# Reading a nanobody interface with a DUF3168 protein

An arginine, long and positively charged, stands among small alanines on a helix of our target, a DUF3168 domain-containing protein from Actinomycetes. The binder facing it is a nanobody.

Target sequence: MKSPDVKAVVMAALRALDVRVVSSRPDDGTKRFVRVVGTGGPGRRERIMQVVQLTISAYDTSTGRAASLAADVDALIRKLPSDQASPVSSIVWATTPQELPDPDTGSPRSVATYQLTATCR

Starting binder: ELQLVESGGGLVQAGGSLTVSCAASGFTLSDYLTGWSRQAPGKERELVAYIIFSTITKYEDTVKGRFTISRDNAKNTLYLQMNSLKPEDTAMYYCARDKNLDTNTWYWGQGTQVTVSG

In silico complex, binder last:
């Protein structure tokens, strides 16, 4: 029985949006991407269940485009619990995506945080 | 060891249908983002379709409504059903599995040739 790497699974799912999905901001000039960061959570309670908190940042060339990408991310995340093959079983809570330009670079960015439960198969 | 083996390619008349298959070994298909890309001579490789889990799919715009990606978990096999084929669909079709999301790298199979005439 395999424990899912929930961050990796979510990152893989988000590639369906035809966007670069990363753990760290690119330093190669890429402007449009989604960044996924693990931000805590109580961790695995059992071999078959875990709770994970992910902060997901959508970047694009303008605030409107970043917000649109964040909305696409949000819609996809909300599909995961209803997909019978998905290891994500629920969204415990989530923030609404919020416009928050990157404080270091000024890049347009929209950010949301999700607390998810996942089971292994 | 990871292997992706495509099959089912061939020659087909425009307007026809064809299904290509990818037998996977060394990993479980349903645990990964998997899909199909294609490359026509002199062109860059392009996305055709991807699937993760049971309902999360993505199709390239020019194949939407004509192509369907699917998976048989018992056989660990990925499929691409291609309907209403056009000459511009002629290409080498490659099965893909994600390798490293941060570098946008993939494992690829050897490919199977699809040629659409007429």
């Amino acid at each position: 029985m395999k424990s899912p790497d929930v961050k990796a699974v979510v990152m893989a799912a988000l590639r369906a949006l035809d966007v670069r999905v990363v753990s760290s901001r690119p330093d190669d000039g890429t402007k449009r991407f989604v960044r996924v960061v693990g931000t805590g959570g109580p961790g695995r309670r059992e071999r078959i269940m875990q709770v994970v908190q992910l902060t997901i940042s959508a970047y694009d060339t303008s605030t409107g485009r970043a917000a649109s990408l964040a909305a696409d991310v949000d819609a996809l995340i909300r599909k995961l619990p209803s997909d019978q093959a998905s290891p994500v079983s629920s969204i415990v809570w989530a923030t609404t995506p919020q416009e928050l330009p990157d404080p270091d670079t000024g890049s347009p960015r929209s950010v949301a945080t999700y607390q998810l439960t996942a089971t292994c198969r | 060891e990871l292997q992706l083996v495509e099959s089912g390619g061939g020659l087909v008349q425009a307007g026809g249908s064809l299904t290509v298959s990818c037998a996977a070994s060394g990993f479980t298909l349903s645990d990964y983002l998997t899909g199909w890309s294609r490359q026509a001579p002199g062109k860059e490789r392009e996305l055709v379709a991807y699937i993760i889990f049971s309902t999360i799919t993505k199709y390239e715009d020019t194949v939407k409504g004509r192509f369907t990606i699917s998976r048989d978990n018992a056989k660990n096999t990925l499929y691409l059903q291609m309907n209403s084929l056009k000459p511009e669909d002629t290409a080498m079709y490659y099965c893909a599995r994600d390798k490293n999301l941060d570098t946008n790298t993939w494992y690829w199979g050897q490919g199977t040739q699809v040629t659409v005439s007429g």

Every complex here is modelled, and every binding outcome is predicted rather than measured. Numbering runs sequentially along each chain, without an antibody scheme. Each trial mutates the binder and is compared with the baseline, the best design so far.

## Trial 1: L33→W + N100→M

What happens to affinity with L33→W + N100→M?

Prediction: Affinity falls.

In CDR1, binder L33 rests against target A12 and R15, while N100 in CDR3 grazes R15. The variant cannot be placed reliably. Tryptophan may crowd the helix, but either mutation could be responsible.

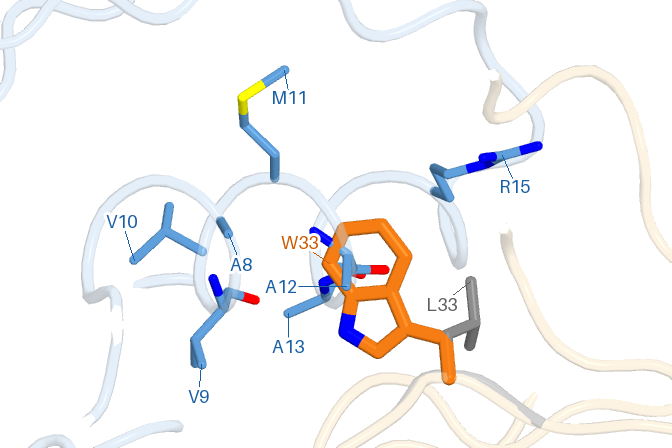
L33→W overlaid on the earlier pose near target A12 and R15, with the old side chain gray, the new orange and the target blue. Only one of the repeated predictions is pictured each time, with dashes for its possible hydrogen bonds; some don't hold up in repeat predictions, and the text doesn't count them.

## Trial 2: D31→S + D98→E

Is D31→S + D98→E an improvement or a regression?

Prediction: A regression.

Binder D31 has no steady contact, and D98 only brushes target A12 and R15. With the variant's placement uncertain, these sparse contacts leave the loss unexplained.

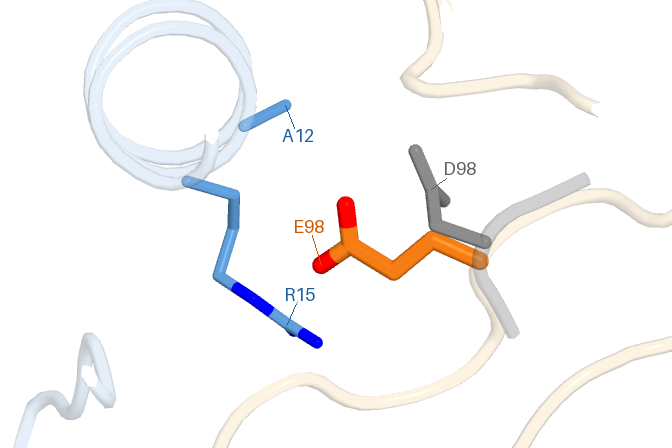
D98→E beside target A12 and R15.

## Trial 3: I52→V + F53→Q

Better, worse or a tie for I52→V + F53→Q?

Prediction: Worse.

In CDR2, binder I52 covers target A12 and A13, and F53 nestles among V9, L80, D83 and A85 through P87. No dependable pose emerges. Shortening one side chain and making the other polar probably sacrifices hydrophobic contact.

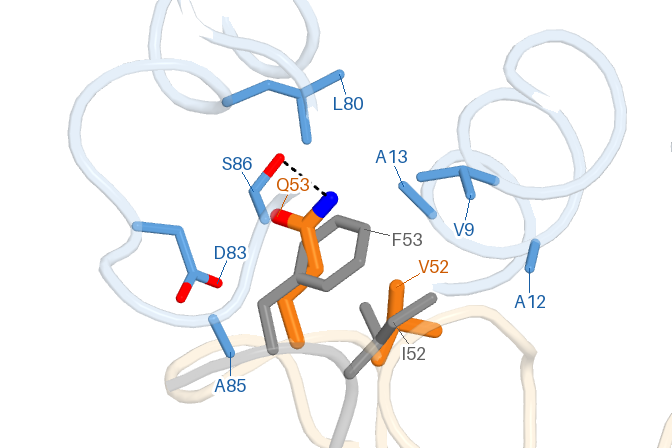
I52→V + F53→Q near target V9, A12, A13 and L80.

## Trial 4: T55→E + N104→K

What should we expect from T55→E + N104→K?

Prediction: Probably diminished binding.

Binder T55 hydrogen-bonds to target D83, and binder N104 to target R15. Each mutation brings a like charge toward its partner, so repulsion is plausible, though the new geometry is unresolved.

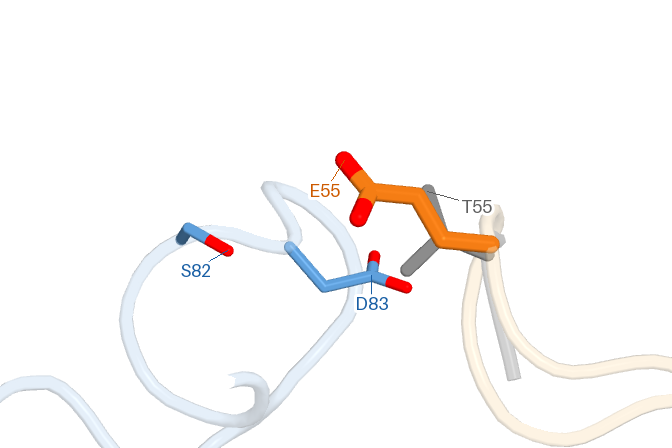
T55→E beside target S82 and D83.

## Trial 5: T55→H + N100→Y

How does affinity respond to T55→H + N100→Y?

Prediction: It falls.

Rings replace compact polar groups beside target D83 and R15, and the binder finds no convincing position. Histidine may fail to reproduce threonine's bonds to D83, or tyrosine may fit poorly near R15.

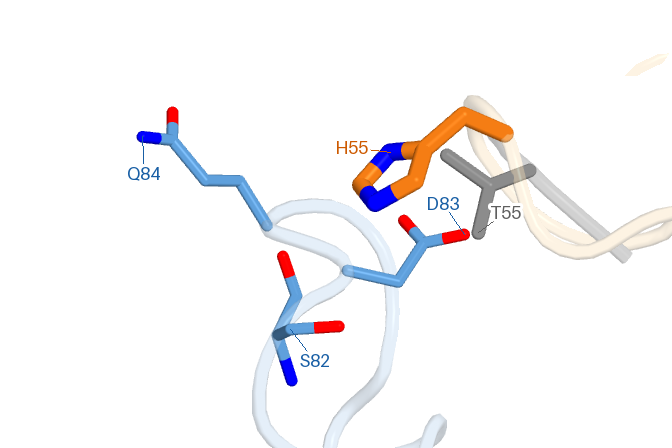
T55→H beside target S82, D83 and Q84.

## Trial 6: K58→N + N100→D

Does K58→N + N100→D bring improvement or regression?

Prediction: An improvement, and both mutations enter the baseline.

Binder K58 simply leans on target A16, whereas N58 also hydrogen-bonds to its backbone. An alanine side chain cannot hydrogen-bond, but its backbone can partner an amide. Binder position 100 still only skims target R15. Elsewhere, binder L33 gains contact with target A16, and framework L47 with target D18. This trial cannot separate the two mutations.

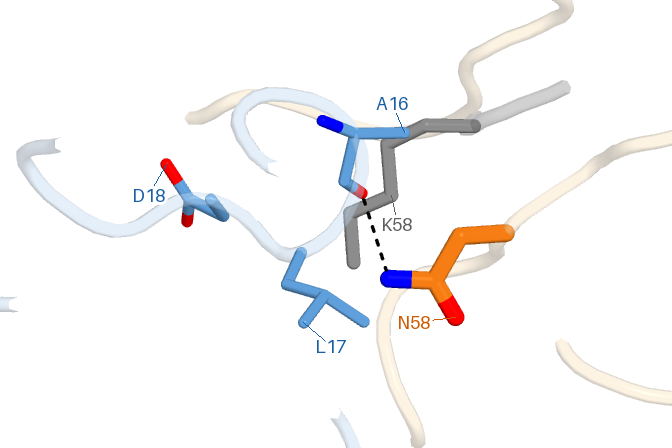
K58→N beside target A16, L17 and D18.

## Trial 7: Y50→N + D102→E

Would you tag Y50→N + D102→E better, worse or tied?

Prediction: Better, and both carry forward.

Binder position 50 meets target A16 before and after. Binder D102 lightly touches target R20, while the longer E102 also brushes M11 and S23. Binder I56 loses contact with target L80. Extra reach may help, but these changes do not clearly explain the gain.

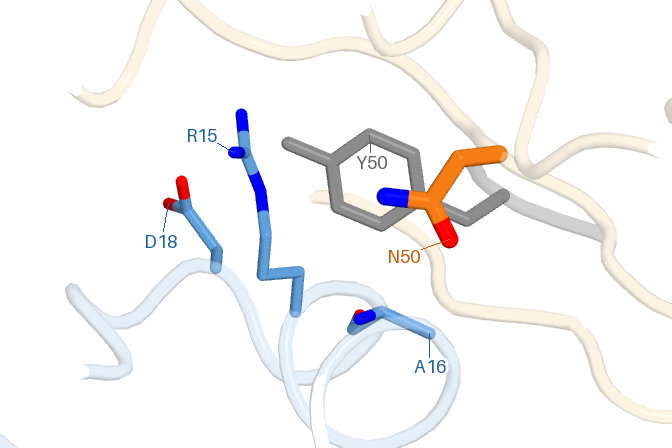
Y50→N near target R15, A16 and D18.

## Trial 8: S54→Y + N104→Q

What is the likely outcome of S54→Y + N104→Q?

Prediction: Probably weaker binding.

Binder S54 hydrogen-bonds to target D83 and the A85 backbone. Tyrosine lies against Q84 and A85 but keeps only the bond from its own backbone to D83. Binder Q104 trades target R15 for the V19 backbone and R20, and binder L101 and W106 also leave R15. The new contacts apparently fail to repay those lost.

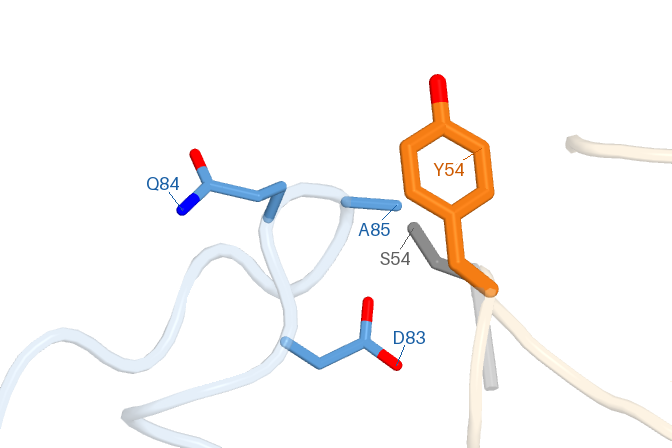
S54→Y beside target D83, Q84 and A85.

## Trial 9: I52→R

What does I52→R do to affinity?

Prediction: Affinity falls sharply.

Binder I52 sits on target A12 and A13, and the variant has no trustworthy pose. These small nonpolar residues probably offer neither room for arginine nor a partner for its charge.

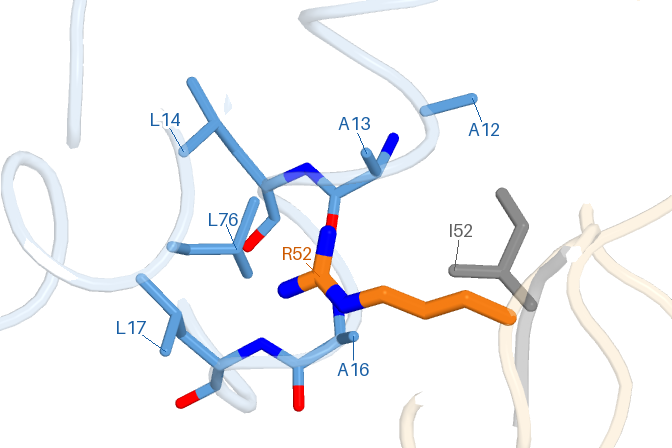
I52→R overlaid on the earlier pose near target A12, A13 and A16.

## Trial 10: N58→S + L101→F

Is N58→S + L101→F a step forward or back?

Prediction: A step back.

Binder S58 preserves the bond to the target A16 backbone. Binder F101 keeps leucine's contacts with target M11 and R15 but loses A12, while binder E102 gains a backbone bond to target R20. This mixed exchange reveals no clear cause.

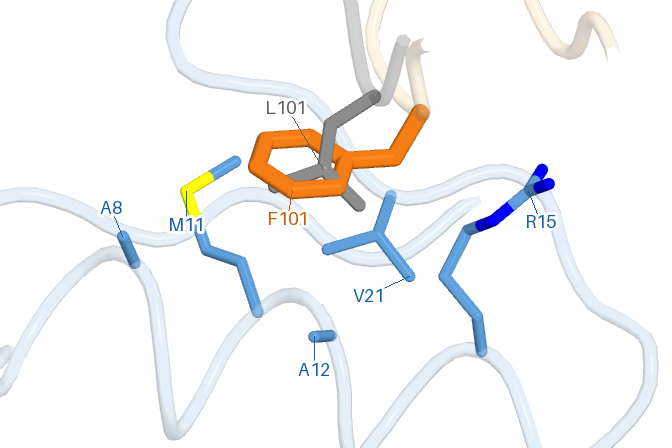
L101→F near target M11, A12 and R15.

## Trial 11: N50→W + D100→Y

Is N50→W + D100→Y better, worse or level?

Prediction: Far worse.

Binder N50 adjoins target A16, and binder D100 grazes target R15. Two large aromatics may obstruct the approach to this helix, although no reliable structure confirms it.

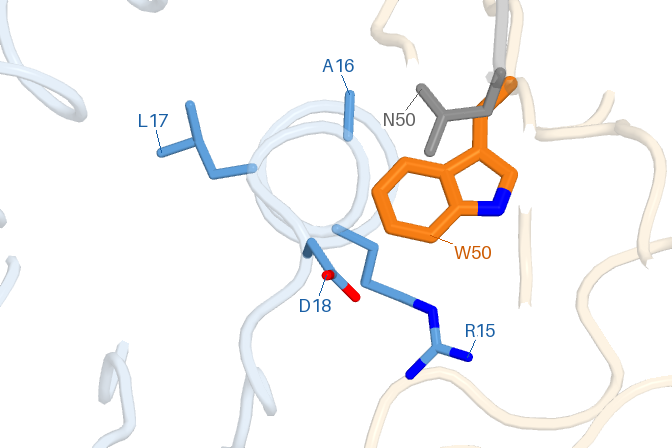
N50→W near target R15 through D18.

## Trial 12: F53→S + I56→Y

What do you expect of F53→S + I56→Y?

Prediction: Probably much weaker binding.

Serine removes the binder ring lodged among target V9, L80 and P87, while tyrosine adds bulk where binder I56 meets target L76. Either could spoil the fit, and the resulting pose is uncertain.

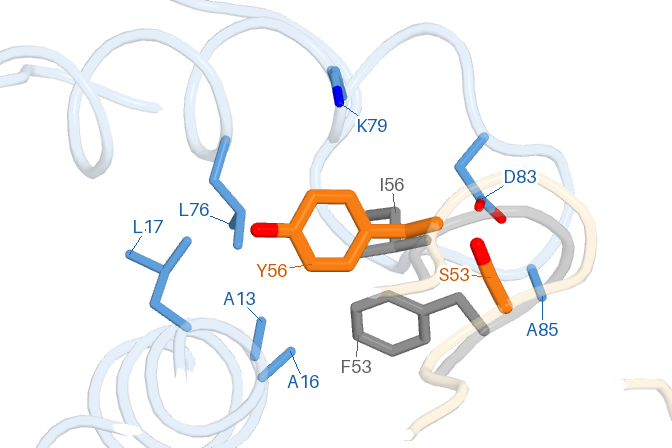
F53→S + I56→Y overlaid on the earlier pose near target L76, K79, D83 and A85.

## Trial 13: N50→E

Where does affinity go with N50→E?

Prediction: It drops steeply.

Binder N50 contacts target A16, but the variant cannot be positioned with confidence. Both tyrosine and asparagine are accommodated here, so charge is a likelier problem than size, perhaps because target D18 is nearby.

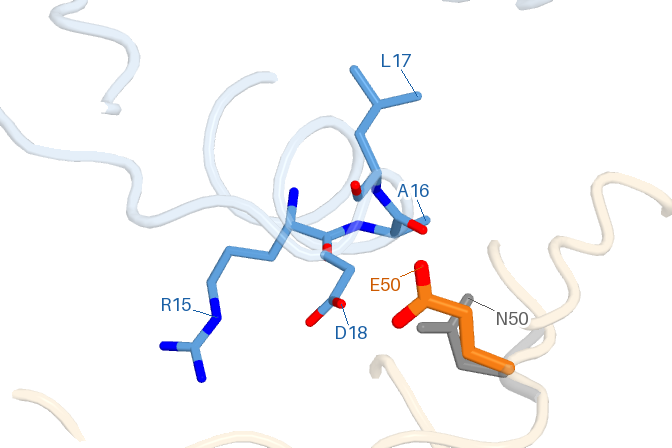
N50→E overlaid on the earlier pose near target A16 and D18.

## Trial 14: F53→A + N104→Y

Improvement or regression for F53→A + N104→Y?

Prediction: A large regression.

Alanine cannot span the target's V9, L80 and P87 patch as phenylalanine does, and tyrosine replaces an amide bonded to target R15. No credible pose results. Every replacement of binder F53 so far loses, though always alongside another mutation.

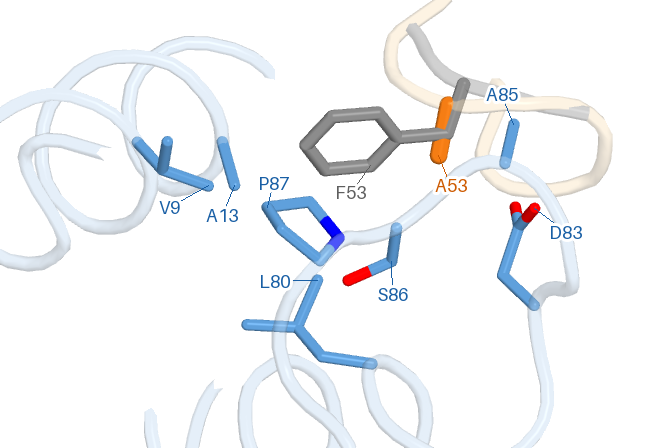
F53→A among target V9, L80, A85 and P87.

## Trial 15: I56→L

Does I56→L come out better, worse or tied?

Prediction: Worse.

Binder I56 touches target L76. Leucine instead meets K79 and L80 and bonds through its backbone to D83. Despite gains at binder F53 and E102, binder I52 loses target A13 and binder T55 loses a bond to target D83. Moving a side-chain branch seems enough to unsettle its neighbors.

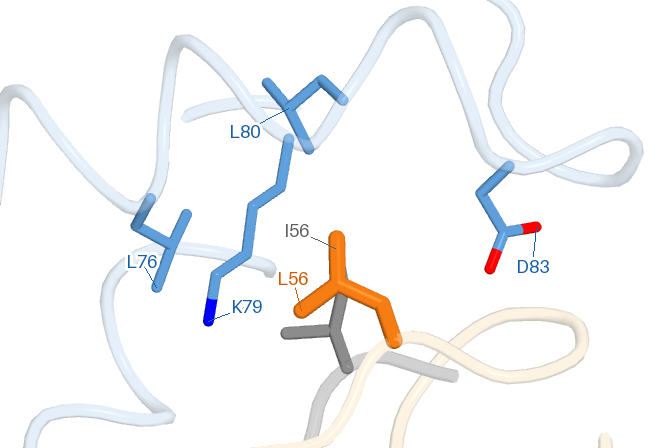
I56→L near target L76, K79, L80 and D83.

## Trial 16: D100→N

What outcome should follow D100→N?

Prediction: Probably much stronger binding, and this reversion joins the baseline.

Binder D100 hardly engages target R15, whereas N100 hydrogen-bonds to it. Binder I56 gains target L80, and binder E102 gains target M11 and R20, although binder L101 and N104 lose contacts. An opposite charge looks attractive beside arginine, but a well-placed neutral amide appears to serve better here.

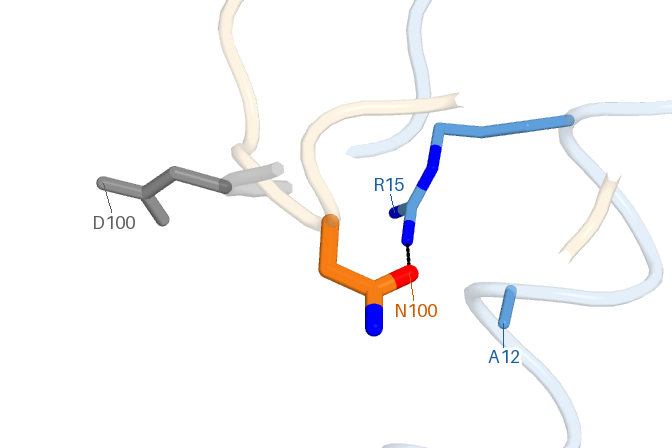
D100→N beside target A12 and R15.

## Trial 17: N58→K

How does N58→K affect affinity?

Prediction: Affinity falls.

Binder K58 lies against target A16 and L17 but lacks asparagine's bond to the A16 backbone. This reversion isolates position 58 and suggests that the bond is useful.

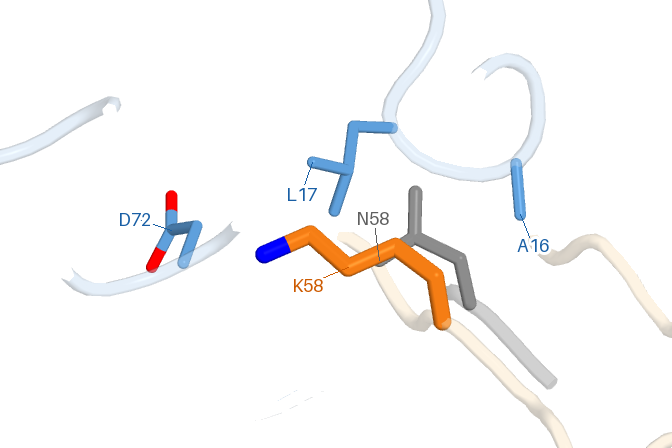
N58→K near target A16, L17 and D72.

## Trial 18: L33→F + N100→F

Is L33→F + N100→F an advance or a regression?

Prediction: A large regression.

Binder position 33 moves from target R15 and A16 to A12, and binder F100 forfeits the hydrogen bond to target R15. The pose shifts, separating binder I52 from target A12 and binder I56 from target L76, and breaking the bond between binder N58 and target A16. The rings may lever CDR2 out of place.

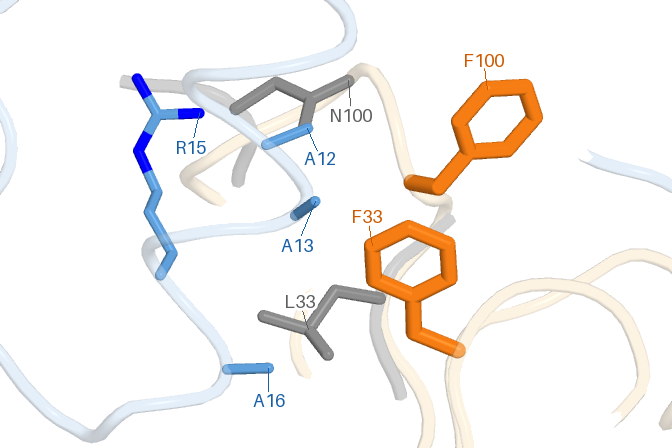
L33→F + N100→F near target A12, A13, R15 and A16.

## What the target wants

The best design comes from trial 16 and is predicted to bind far better than the start. Its net mutations are Y50→N + K58→N + D102→E.

Final binder: ELQLVESGGGLVQAGGSLTVSCAASGFTLSDYLTGWSRQAPGKERELVANIIFSTITNYEDTVKGRFTISRDNAKNTLYLQMNSLKPEDTAMYYCARDKNLETNTWYWGQGTQVTVSG

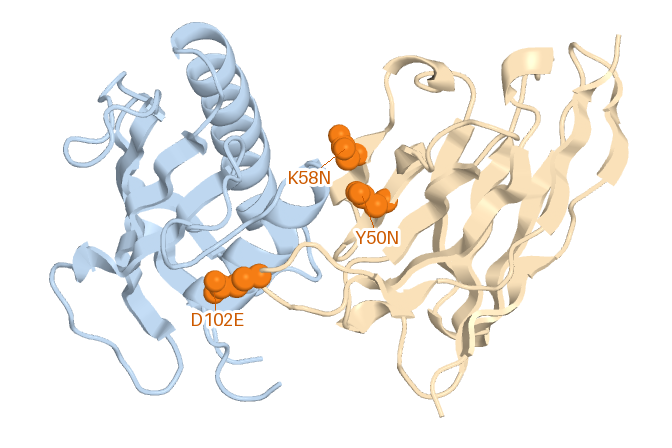
The final complex, with the target pale blue, the binder pale orange and side chains that differ from the start as orange spheres.

The predictions favor a hydrophobic center on the binder: L33 against target R15 and A16, I52 over target A12 and A13, the F53 ring among target V9, L80 and P87, and I56 beside target L76 and L80.

Around it, they favor compact polar side chains. Binder S54 and T55 hydrogen-bond to target D83, and binder N50 and N58 to the target A16 backbone. Target R15 takes a hydrogen bond from binder N100 and a salt bridge from binder D98. The longer binder E102 reaches target M11, R20, V22 and S23.

The predictions disfavor arginine at binder position 52, acids at 50 and 100, and lysine at 58. Paired mutations also caution against removing the F53 ring, enlarging S54 or T55, and adding aromatic bulk beside the target's arginine-bearing helix.